# Reading a three-helix minibinder against a *Variovorax* response regulator

## The starting design and how it sits

The target is a response regulator transcription factor from *Variovorax*, and the sequence here may be one domain of it. Proteins of this family typically turn a phosphorylation signal into a change in gene expression.

Target sequence: PQVTPANAGAAYTLTARWLGWRNLRVDGWGSLGVVRGLALSPSCGHDLRIQSMSLAVFLVEDNLKIRENLIPALAELGSASVMATAESAQEAIEWLAGHKGKWDLVVVDFFLKEGTGLEVVRWCNGRFVGQRVVVLTNYVNEETRNACIEAGADAFFDKSTQLDAFFDFCLARP

Starting binder sequence: MLSESERRKFILIVRLYFAIAFARASRNGEDAEDALRRVLRRVQAWLKKFGPREFTYAELRELLREVRER

Predicted complex (target, then binder):
Amino acid sequence: PQVTPANAGAAYTLTARWLGWRNLRVDGWGSLGVVRGLALSPSCGHDLRIQSMSLAVFLVEDNLKIRENLIPALAELGSASVMATAESAQEAIEWLAGHKGKWDLVVVDFFLKEGTGLEVVRWCNGRFVGQRVVVLTNYVNEETRNACIEAGADAFFDKSTQLDAFFDFCLARP
Amino acid sequence: MLSESERRKFILIVRLYFAIAFARASRNGEDAEDALRRVLRRVQAWLKKFGPREFTYAELRELLREVRER
Repeated sequence: PQVTPANAGAAYTLTARWLGWRNLRVDGWGSLGVVRGLALSPSCGHDLRIQSMSLAVFLVEDNLKIRENLIPALAELGSASVMATAESAQEAIEWLAGHKGKWDLVVVDFFLKEGTGLEVVRWCNGRFVGQRVVVLTNYVNEETRNACIEAGADAFFDKSTQLDAFFDFCLARP
Repeated sequence: MLSESERRKFILIVRLYFAIAFARASRNGEDAEDALRRVLRRVQAWLKKFGPREFTYAELRELLREVRER
């Protein structure tokens, strides 16, 4: 039988129970968190992809499971290759200071292991033309959004509801 | 029903939606069942956009099983 509006709730509930999602435990997600075959293994050496068609991304995200799944999704859905990651504002700023002009897009979460994405956005105000900074976060309210935009972010996206818009932003290119 | 490319993209986006939902639910103390229902609604919308207009319980179950395994 097809999944239809009339039976969708039951199908989703049954599927969720089968997958063990109700407890939100790591054991279920730990197994699902790796995308085999994409081999976003460091792309070093074998990543001679079309450079003009792939954005170079610096990803600032402290949640391992989100990083592990976002990296291949950026490659497949955003034509964007993650060249490095950081988990804190300080780590990110240190990397950025050593790589001026070497990246196309910074994707930064608002809450980090230490510090906030706002600190990273502010630091990036010295970026070159064509370099873009995007906040991608689960923490969304008007105050946070306005602060990031006023600090110089090119865009602000809610991870939970605006992934389509985020990937479209990646594909649009400046 | 989905091509290999579409299946790969489906697996990636679904895993990403779940990773995000797990992190949010853990941080905010959200009801896990409500968060899961929102994710599954987004999955359905994604499949309508890029896959068959409708699919069976068996098809959904197999896709989600592959997401869990890979």

Nothing here is measured: the poses are computed, and every change in binding is a structure prediction model's judgement of that mutant's interface.

The binder is a 70-residue bundle of three helices, and helix 1 does most of the touching. Its Leu12, Leu16 and Ile20 lie along a greasy strip of the target that includes Pro72, Leu70, Ile66, Leu163 and Phe167. On another side of the helix, Phe18 and Phe22 meet the target's Trp21, Trp29 and Leu24. Arg8 pairs with the target's Glu76 near one end, and Arg24 reaches the target's Asn138 and Ser160 near the other. Helix 2 adds Trp46 against the target's Leu77, and helix 3 makes scattered contacts with the target's first residues and with Trp18 and Leu19.

Each mutant below is built on the best design so far, the incumbent.

## The far end of helix 1 and the outer helices

The first mutant combines Asn28 to Tyr at the end of helix 1, Arg42 to Glu on helix 2 and Arg68 to Gln on helix 3. It is a better predicted binder than the start, so all three mutations carry forward. Asn28 has no steady contact, while Tyr28 lightly touches the target's Phe111, Asn138 and Tyr139. Arg42 only grazes the target's Ser160 and Thr161, and Glu42 settles against Thr161. Arg68 gives up a hydrogen bond to the backbone of the target's Trp18 and its packing on Leu19, and Gln68 replaces neither. One plausible reason for the gain is that an aromatic ring at 28 suits neighbours that include Phe111 and Tyr139, but the three mutations are not separated.

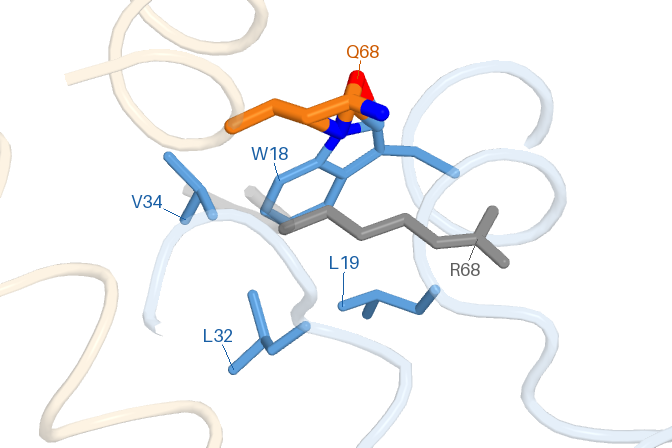
Arg68 to Gln, with the old side chain in gray, the new one in orange and the target's Trp18, Leu19, Leu32 and Val34 in blue. Here and below, any dashes link polar atoms that lie close in one sampled model; some don't hold up in repeat predictions, and the text doesn't count them.

## The middle of helix 1 and its partner on helix 2

Next come Leu16 to Gln and Phe18 to Tyr, both midway along helix 1. The predicted loss is large, and the incumbent stays. Leu16 packs on the target's Asn69, Leu70, Leu163 and Phe167, and Phe18 on its Leu19. The model can't place this mutant reliably, so its new contacts can't be read. Gln is probably a poor fit for a largely greasy site, though the pair doesn't show how much of the damage comes from Tyr18.

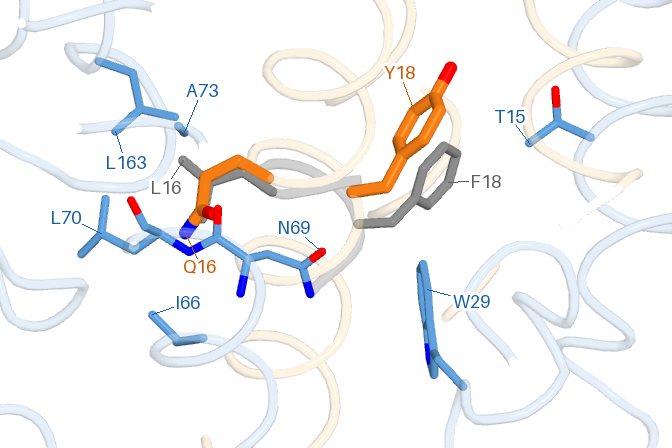
Leu16 to Gln and Phe18 to Tyr, laid onto the earlier design's pose, with the target's Thr15, Trp29, Ile66, Asn69, Leu70, Ala73 and Leu163.

Another mutant carries Ile20 to Glu on helix 1, with Glu33 to Asp and Trp46 to Leu on helix 2. It ranks far lower than the incumbent and is dropped. Ile20 packs on the target's Ile66, Lys159 and Leu163. Glu20 gains a salt bridge with Lys159 and a hydrogen bond with Asn138, but loses Ile66 and Leu163. Trp46 covers the target's Leu77, Asp164 and Phe167, and Leu46 holds none of them steadily. Residue 33 has no steady contact either way. The new polar contacts apparently don't repay the lost greasy ones, whichever mutation costs more.

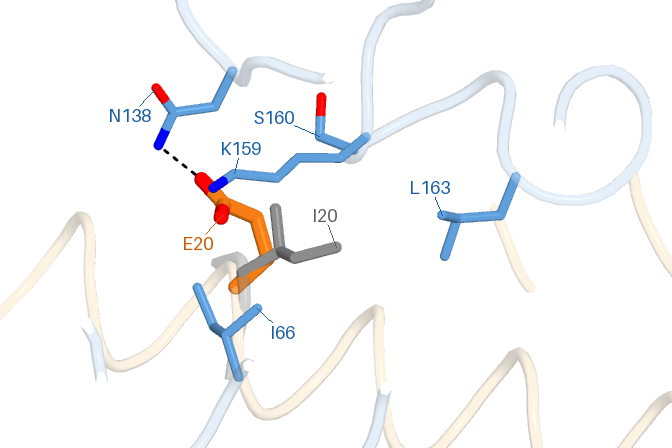
Ile20 to Glu, with the target's Ile66, Asn138, Lys159, Ser160 and Leu163.

Phe18 to Leu on helix 1 and Tyr57 to Asp on helix 3 make up the next mutant. Its predicted effect is close to nil, and the incumbent stands. Phe18 packs on the target's Leu19, a contact Leu18 doesn't keep, while residue 57 has no steady contact before or after. Phe18 probably contributes little in this pose.

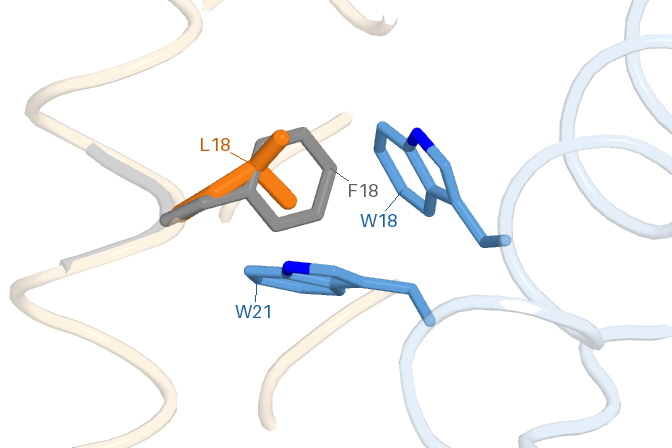
Phe18 to Leu, with the old binder laid onto the new pose and the target's Trp18 and Trp21 shown.

Three positions on helix 1 change together next: Arg15 to Asn, Ile20 to Gln and Arg27 to Met. This is predicted to destabilize the complex badly, and nothing carries forward. Gln20 keeps the target's Ile66 and Lys159 and adds a hydrogen bond with Asn138, but loses Leu163. Arg15 leaves the target's Val35, and Asn15 only grazes Trp18 and Asn69. Arg27 has a faint touch on Phe111 that Met27 doesn't keep, and Arg24, though unchanged, loses its hydrogen bond with Ser160. A polar side chain at 20 is a likely contributor, since part of its surroundings is greasy, but the mutant doesn't isolate it.

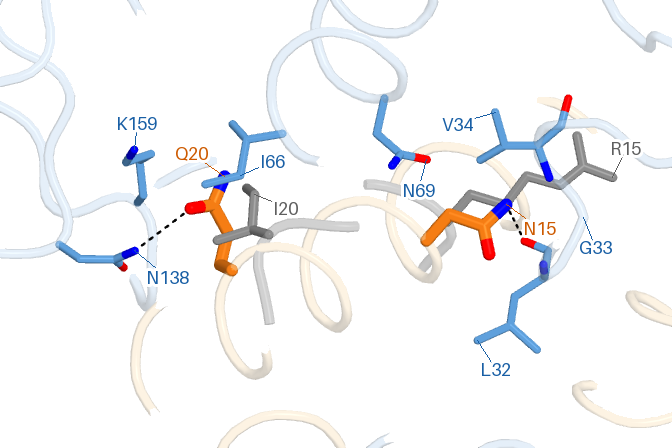
Arg15 to Asn and Ile20 to Gln, with the target's Leu32, Gly33, Val34, Ile66, Asn69, Asn138 and Lys159.

## Charges along helix 1

Arg8 to Glu, near the start of helix 1, is paired with Ala25 to Arg, near its end. The mutant ranks level with the incumbent, which stays in place. Arg8 has a salt bridge with the target's Glu76, and Glu8 loses it, as expected when two acids face each other. Arg25 finds no steady contact, just like Ala25. Arg24 gains a hydrogen bond to the backbone of the target's Asn138, which may offset some of the loss.

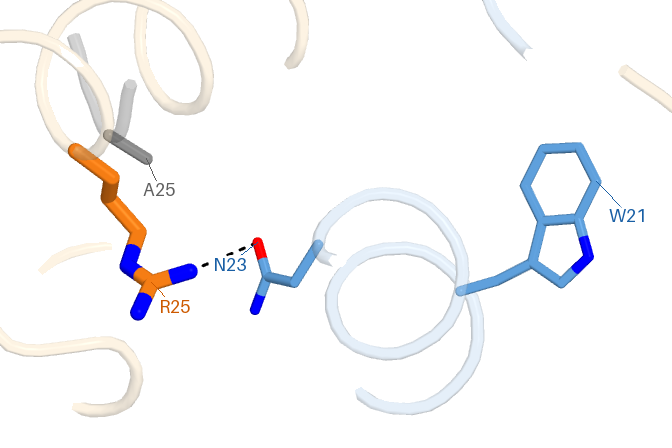
Ala25 to Arg, with the target's Trp21 and Asn23.

Then Ala23 becomes Glu on helix 1, and Ala45 becomes Lys on helix 2. There is a predicted gain, and this mutant becomes the incumbent. Ala23 packs on the target's Ile66. Glu23 keeps that contact and adds a salt bridge with Lys159 and hydrogen bonds with Asn63 and Asn138, despite lying close to the target's acidic Glu61, Asp62 and Asp109. Lys45 gains a slight touch on Thr161. The new polar contacts probably outweigh the nearby like charge, although Lys45 could share the credit.

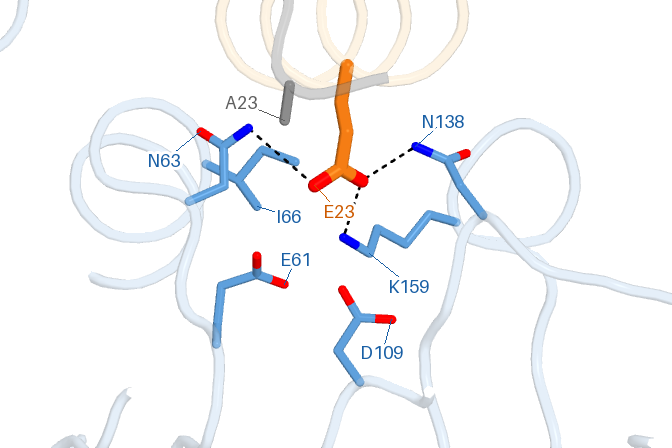
Ala23 to Glu, with the target's Glu61, Asn63, Ile66, Asp109, Asn138 and Lys159.

## The tryptophan side and helix 2

Here Arg15 to Ile and Phe22 to Ile on helix 1 join Glu69 to Asp on helix 3. The predicted effect is neutral, so the incumbent is kept. Arg15 packs on the target's Trp29, and Ile15 does the same while adding Asn69. Phe22 grazes the target's Trp18, whereas Ile22 packs on Trp21 and Trp29. Residue 69 has no steady contact in either form. The extra contacts bring no predicted benefit, and they don't explain why.

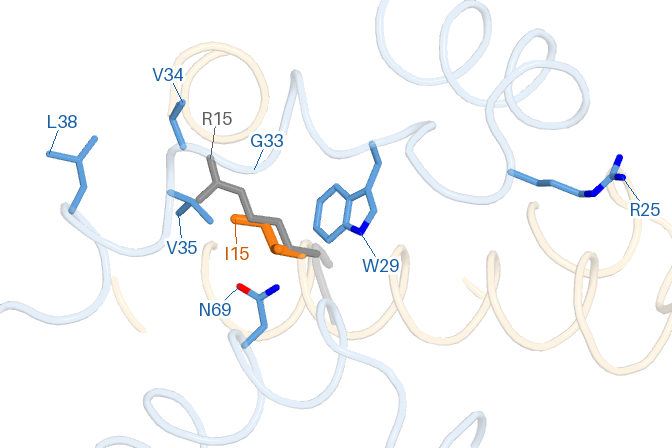
Arg15 to Ile, with the target's Arg25, Trp29, Gly33, Val34, Val35, Leu38 and Asn69.

The following mutant has Arg27 to Met on helix 1 and Trp46 to Leu on helix 2. It is a poorer predicted binder, and the incumbent holds. Arg27 has a salt bridge with the target's Asp62, which uncharged Met27 can't make. Trp46 packs on Leu77, Asp164 and Phe167, while Leu46 keeps only Asp164. Lost charge pairing and lost aromatic bulk are both plausible causes.

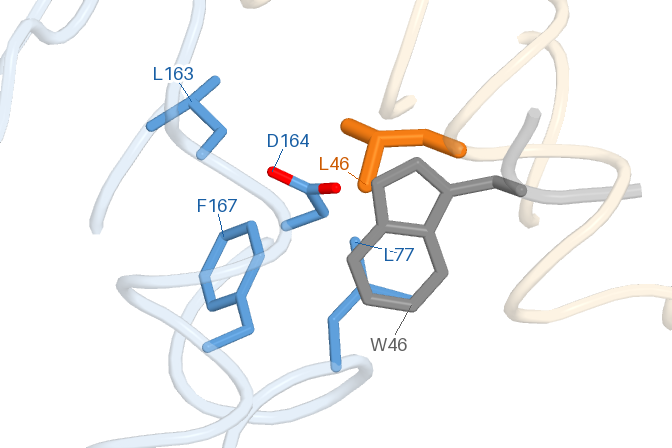
Trp46 to Leu, with the target's Leu77, Leu163, Asp164 and Phe167.

Arg53 to Lys in a loop and Leu64 to Phe on helix 3 come next. The model sees no real difference, and neither mutation is adopted. Leu64 packs on the target's Trp21, and Phe64 adds Tyr12 and Thr15. Residue 53 has no steady contact before or after. A larger greasy side chain fits at 64, but the contacts don't say why it fails to help.

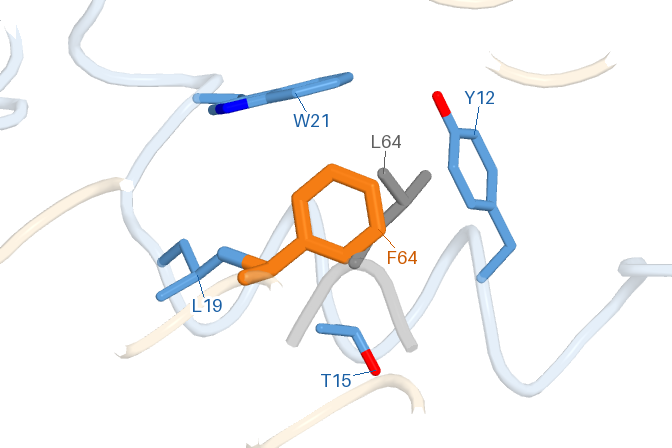
Leu64 to Phe, with the target's Tyr12, Thr15, Leu19 and Trp21.

## Helix 1 from Leu12 to Tyr28

Three helix 1 positions change at once: Ala19 to Ser, Ile20 to Tyr and Tyr28 to Trp. The predicted effect is negative, and the incumbent remains. Ala19 packs on the target's Lys65 and Ile66, while Ser19 only brushes Ile66 and Asn69. Tyr20 keeps Ile66, Lys159 and Leu163, but loses Ser160 and the hydrogen bond that residue 20's backbone makes with Asn138. Trp28 keeps Phe111 and drops Asn138 and Tyr139. Bulkier rings may fit less well here, but the mutant can't say which change matters.

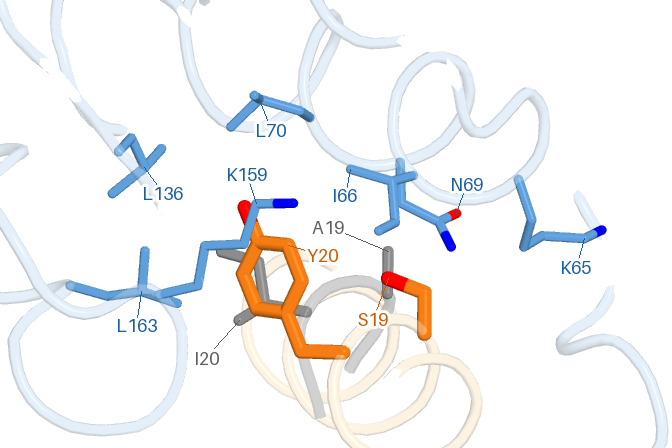
Ile20 to Tyr and Ala19 to Ser, with the target's Lys65, Ile66, Asn69, Leu70, Leu136, Lys159 and Leu163.

Now take Ser5 to Ala and Leu12 to Ile, both on helix 1. This mutant ranks about even with the incumbent and is set aside. Leu12 packs on the target's Pro72 and Glu76, and Ile12 keeps both and adds Ala73. Residue 5 has no steady contact in either form, and Ile13 loses its contact with Leu163. Swapping one greasy side chain for another of the same size probably changes little.

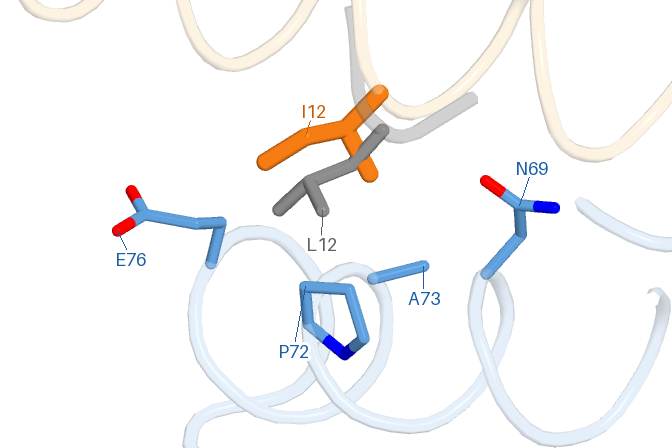
Leu12 to Ile in the mutant with Ser5 to Ala, with the old binder laid onto the new pose and the target's Asn69, Pro72, Ala73 and Glu76 shown.

Leu12 to Ile returns, this time with Tyr57 to Ala on helix 3. Again the predicted change is negligible, and the incumbent stays. Ile12 makes the same contacts as before, Ile13 again loses Leu163, and residue 57 has no steady contact with either side chain. That is consistent with position 12 accepting either greasy shape.

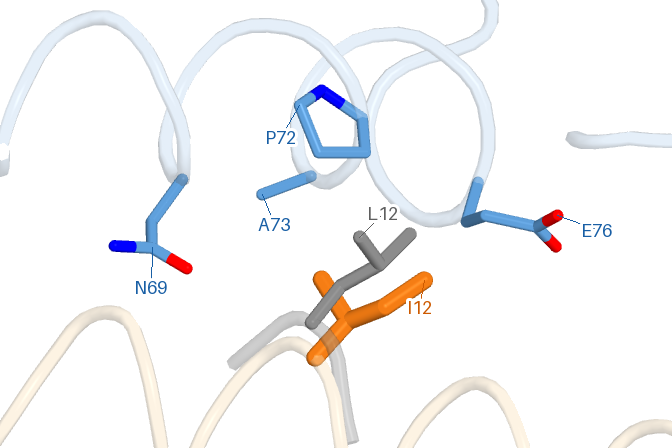
Leu12 to Ile in the mutant with Tyr57 to Ala, with the old binder laid onto the new pose and the target's Asn69, Pro72, Ala73 and Glu76 shown.

Phe18 to Ile on helix 1 is tried with Arg61 to Gln on helix 3. The two rank no differently from the incumbent and are not kept. Phe18 packs on the target's Trp18, and Ile18 has no steady contact. Residue 61 has none before or after. The Phe18 contact is probably worth little.

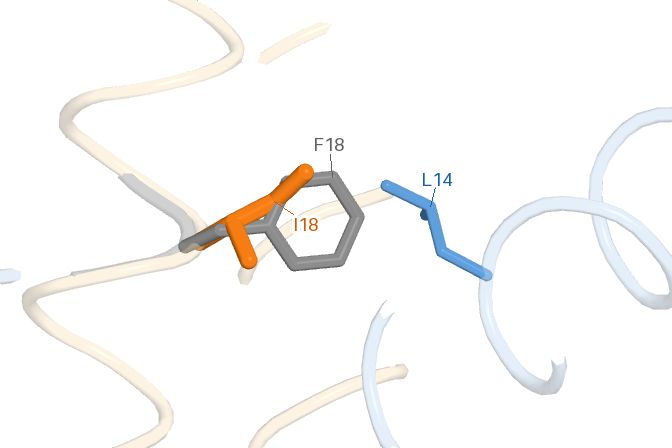
Phe18 to Ile, with the old binder laid onto the new pose and the target's Leu14 shown.

Tyr17 to Leu, Glu23 to Ala and Tyr28 to Glu then change helix 1 together. The complex is predicted to be neither stabilized nor destabilized, and the incumbent is retained. Leu17 keeps the target's Leu163. Ala23 keeps Ile66 but loses the salt bridge with Lys159 and the hydrogen bonds with Asn63 and Asn138, and Glu28 merely grazes Tyr139. Meanwhile, Lys45 gains a hydrogen bond to the backbone of Thr161, and Trp46 picks up Leu163. Removing Glu23 also removes its clash of like charges, which may balance part of the loss.

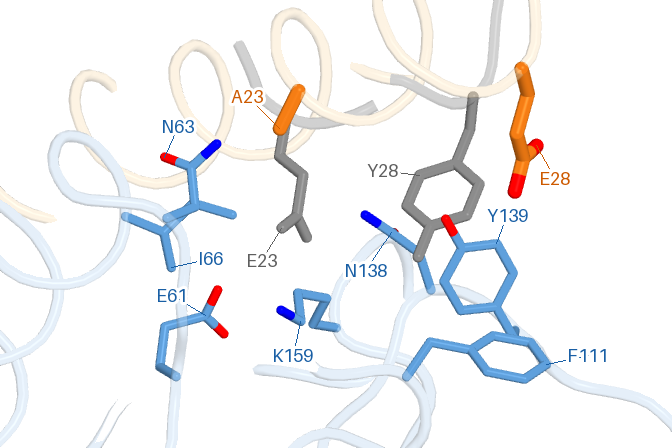
Glu23 to Ala and Tyr28 to Glu, with the target's Glu61, Asn63, Ile66, Phe111, Asn138, Tyr139 and Lys159.

## Arg15 and its neighbours

Arg15 to Trp and Arg24 to Lys on helix 1 are combined with Arg70 to Tyr at the binder's last residue. The mutant is predicted to bind about as well as the incumbent, which stays. Trp15 exchanges the target's Trp29 for Trp21, Leu32 and Val35. Lys24 keeps a hydrogen bond with Ser160 but loses the one to the backbone of Asn138. Residue 70 makes only faint contacts in both forms. Lys probably preserves enough of Arg24's polar, positive character.

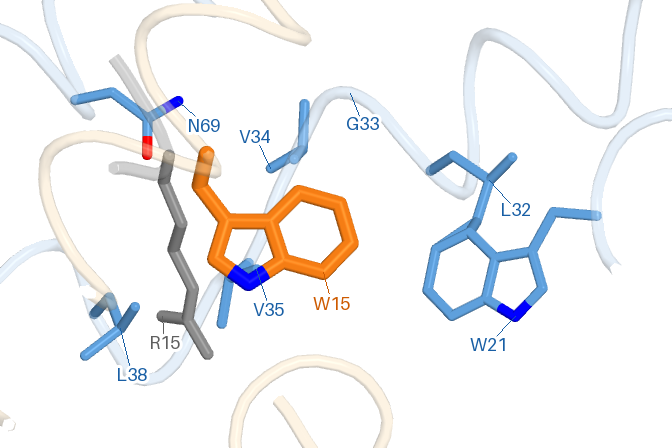
Arg15 to Trp, with the target's Trp21, Leu32, Gly33, Val34, Val35, Leu38 and Asn69.

Arg15 to Phe and Phe22 to His on helix 1 are joined by Arg65 to Tyr on helix 3. No predicted gain or loss stands out, and the incumbent is unchanged. Phe15 packs on the target's Trp29 just as Arg15 does. His22 loses a faint touch on Trp18, and residue 65 has no steady contact either way. An aromatic ring seems to suit Trp29 about as well as Arg does.

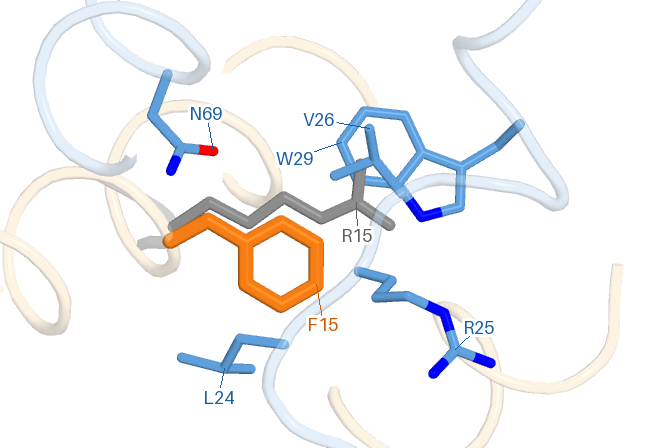
Arg15 to Phe, with the old binder laid onto the new pose and the target's Leu24, Arg25, Val26, Trp29 and Asn69 shown.

The best design overall is therefore the one with Tyr28, Glu42, Gln68, Glu23 and Lys45, a large predicted gain over the start.

Best binder sequence: MLSESERRKFILIVRLYFAIAFERASRYGEDAEDALRRVLREVQKWLKKFGPREFTYAELRELLREVQER

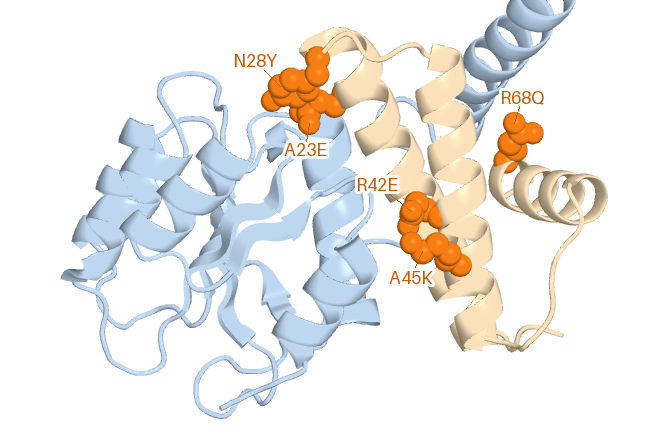
The whole final complex, with the target in pale blue, the binder in pale orange and the side chains that differ from the start as orange spheres.

## What this target wants from a binder

The predictions favor a greasy ridge on helix 1. Leu16 and Ile20 face the target's Ile66, Leu70 and Leu163, and every mutant with a polar or charged side chain at either position ranks far lower, though always alongside other mutations. Tyr20 also appears in a poorer mutant, so Ile is the safer choice. Position 12 accepts Leu or Ile.

On helix 2, keep Trp46 over the target's Leu77, Asp164 and Phe167. Both mutants with Leu there lose ground, again in company.

Around the target's Lys159 and Asn138, Glu23 and Tyr28 arrive in mutants that gain, yet losing both together, along with Tyr17, costs nothing clear. Treat them as reasonable choices rather than proven anchors. At 24, Arg or Lys serves. Arg27 can pair with the target's Asp62, but its value is never isolated.

Positions 15 and 18 look forgiving of greasy side chains, and the Arg8 salt bridge looks dispensable. What the predictions most advise against is putting polar groups into the greasy strip in the hope that a new hydrogen bond or salt bridge will pay for it.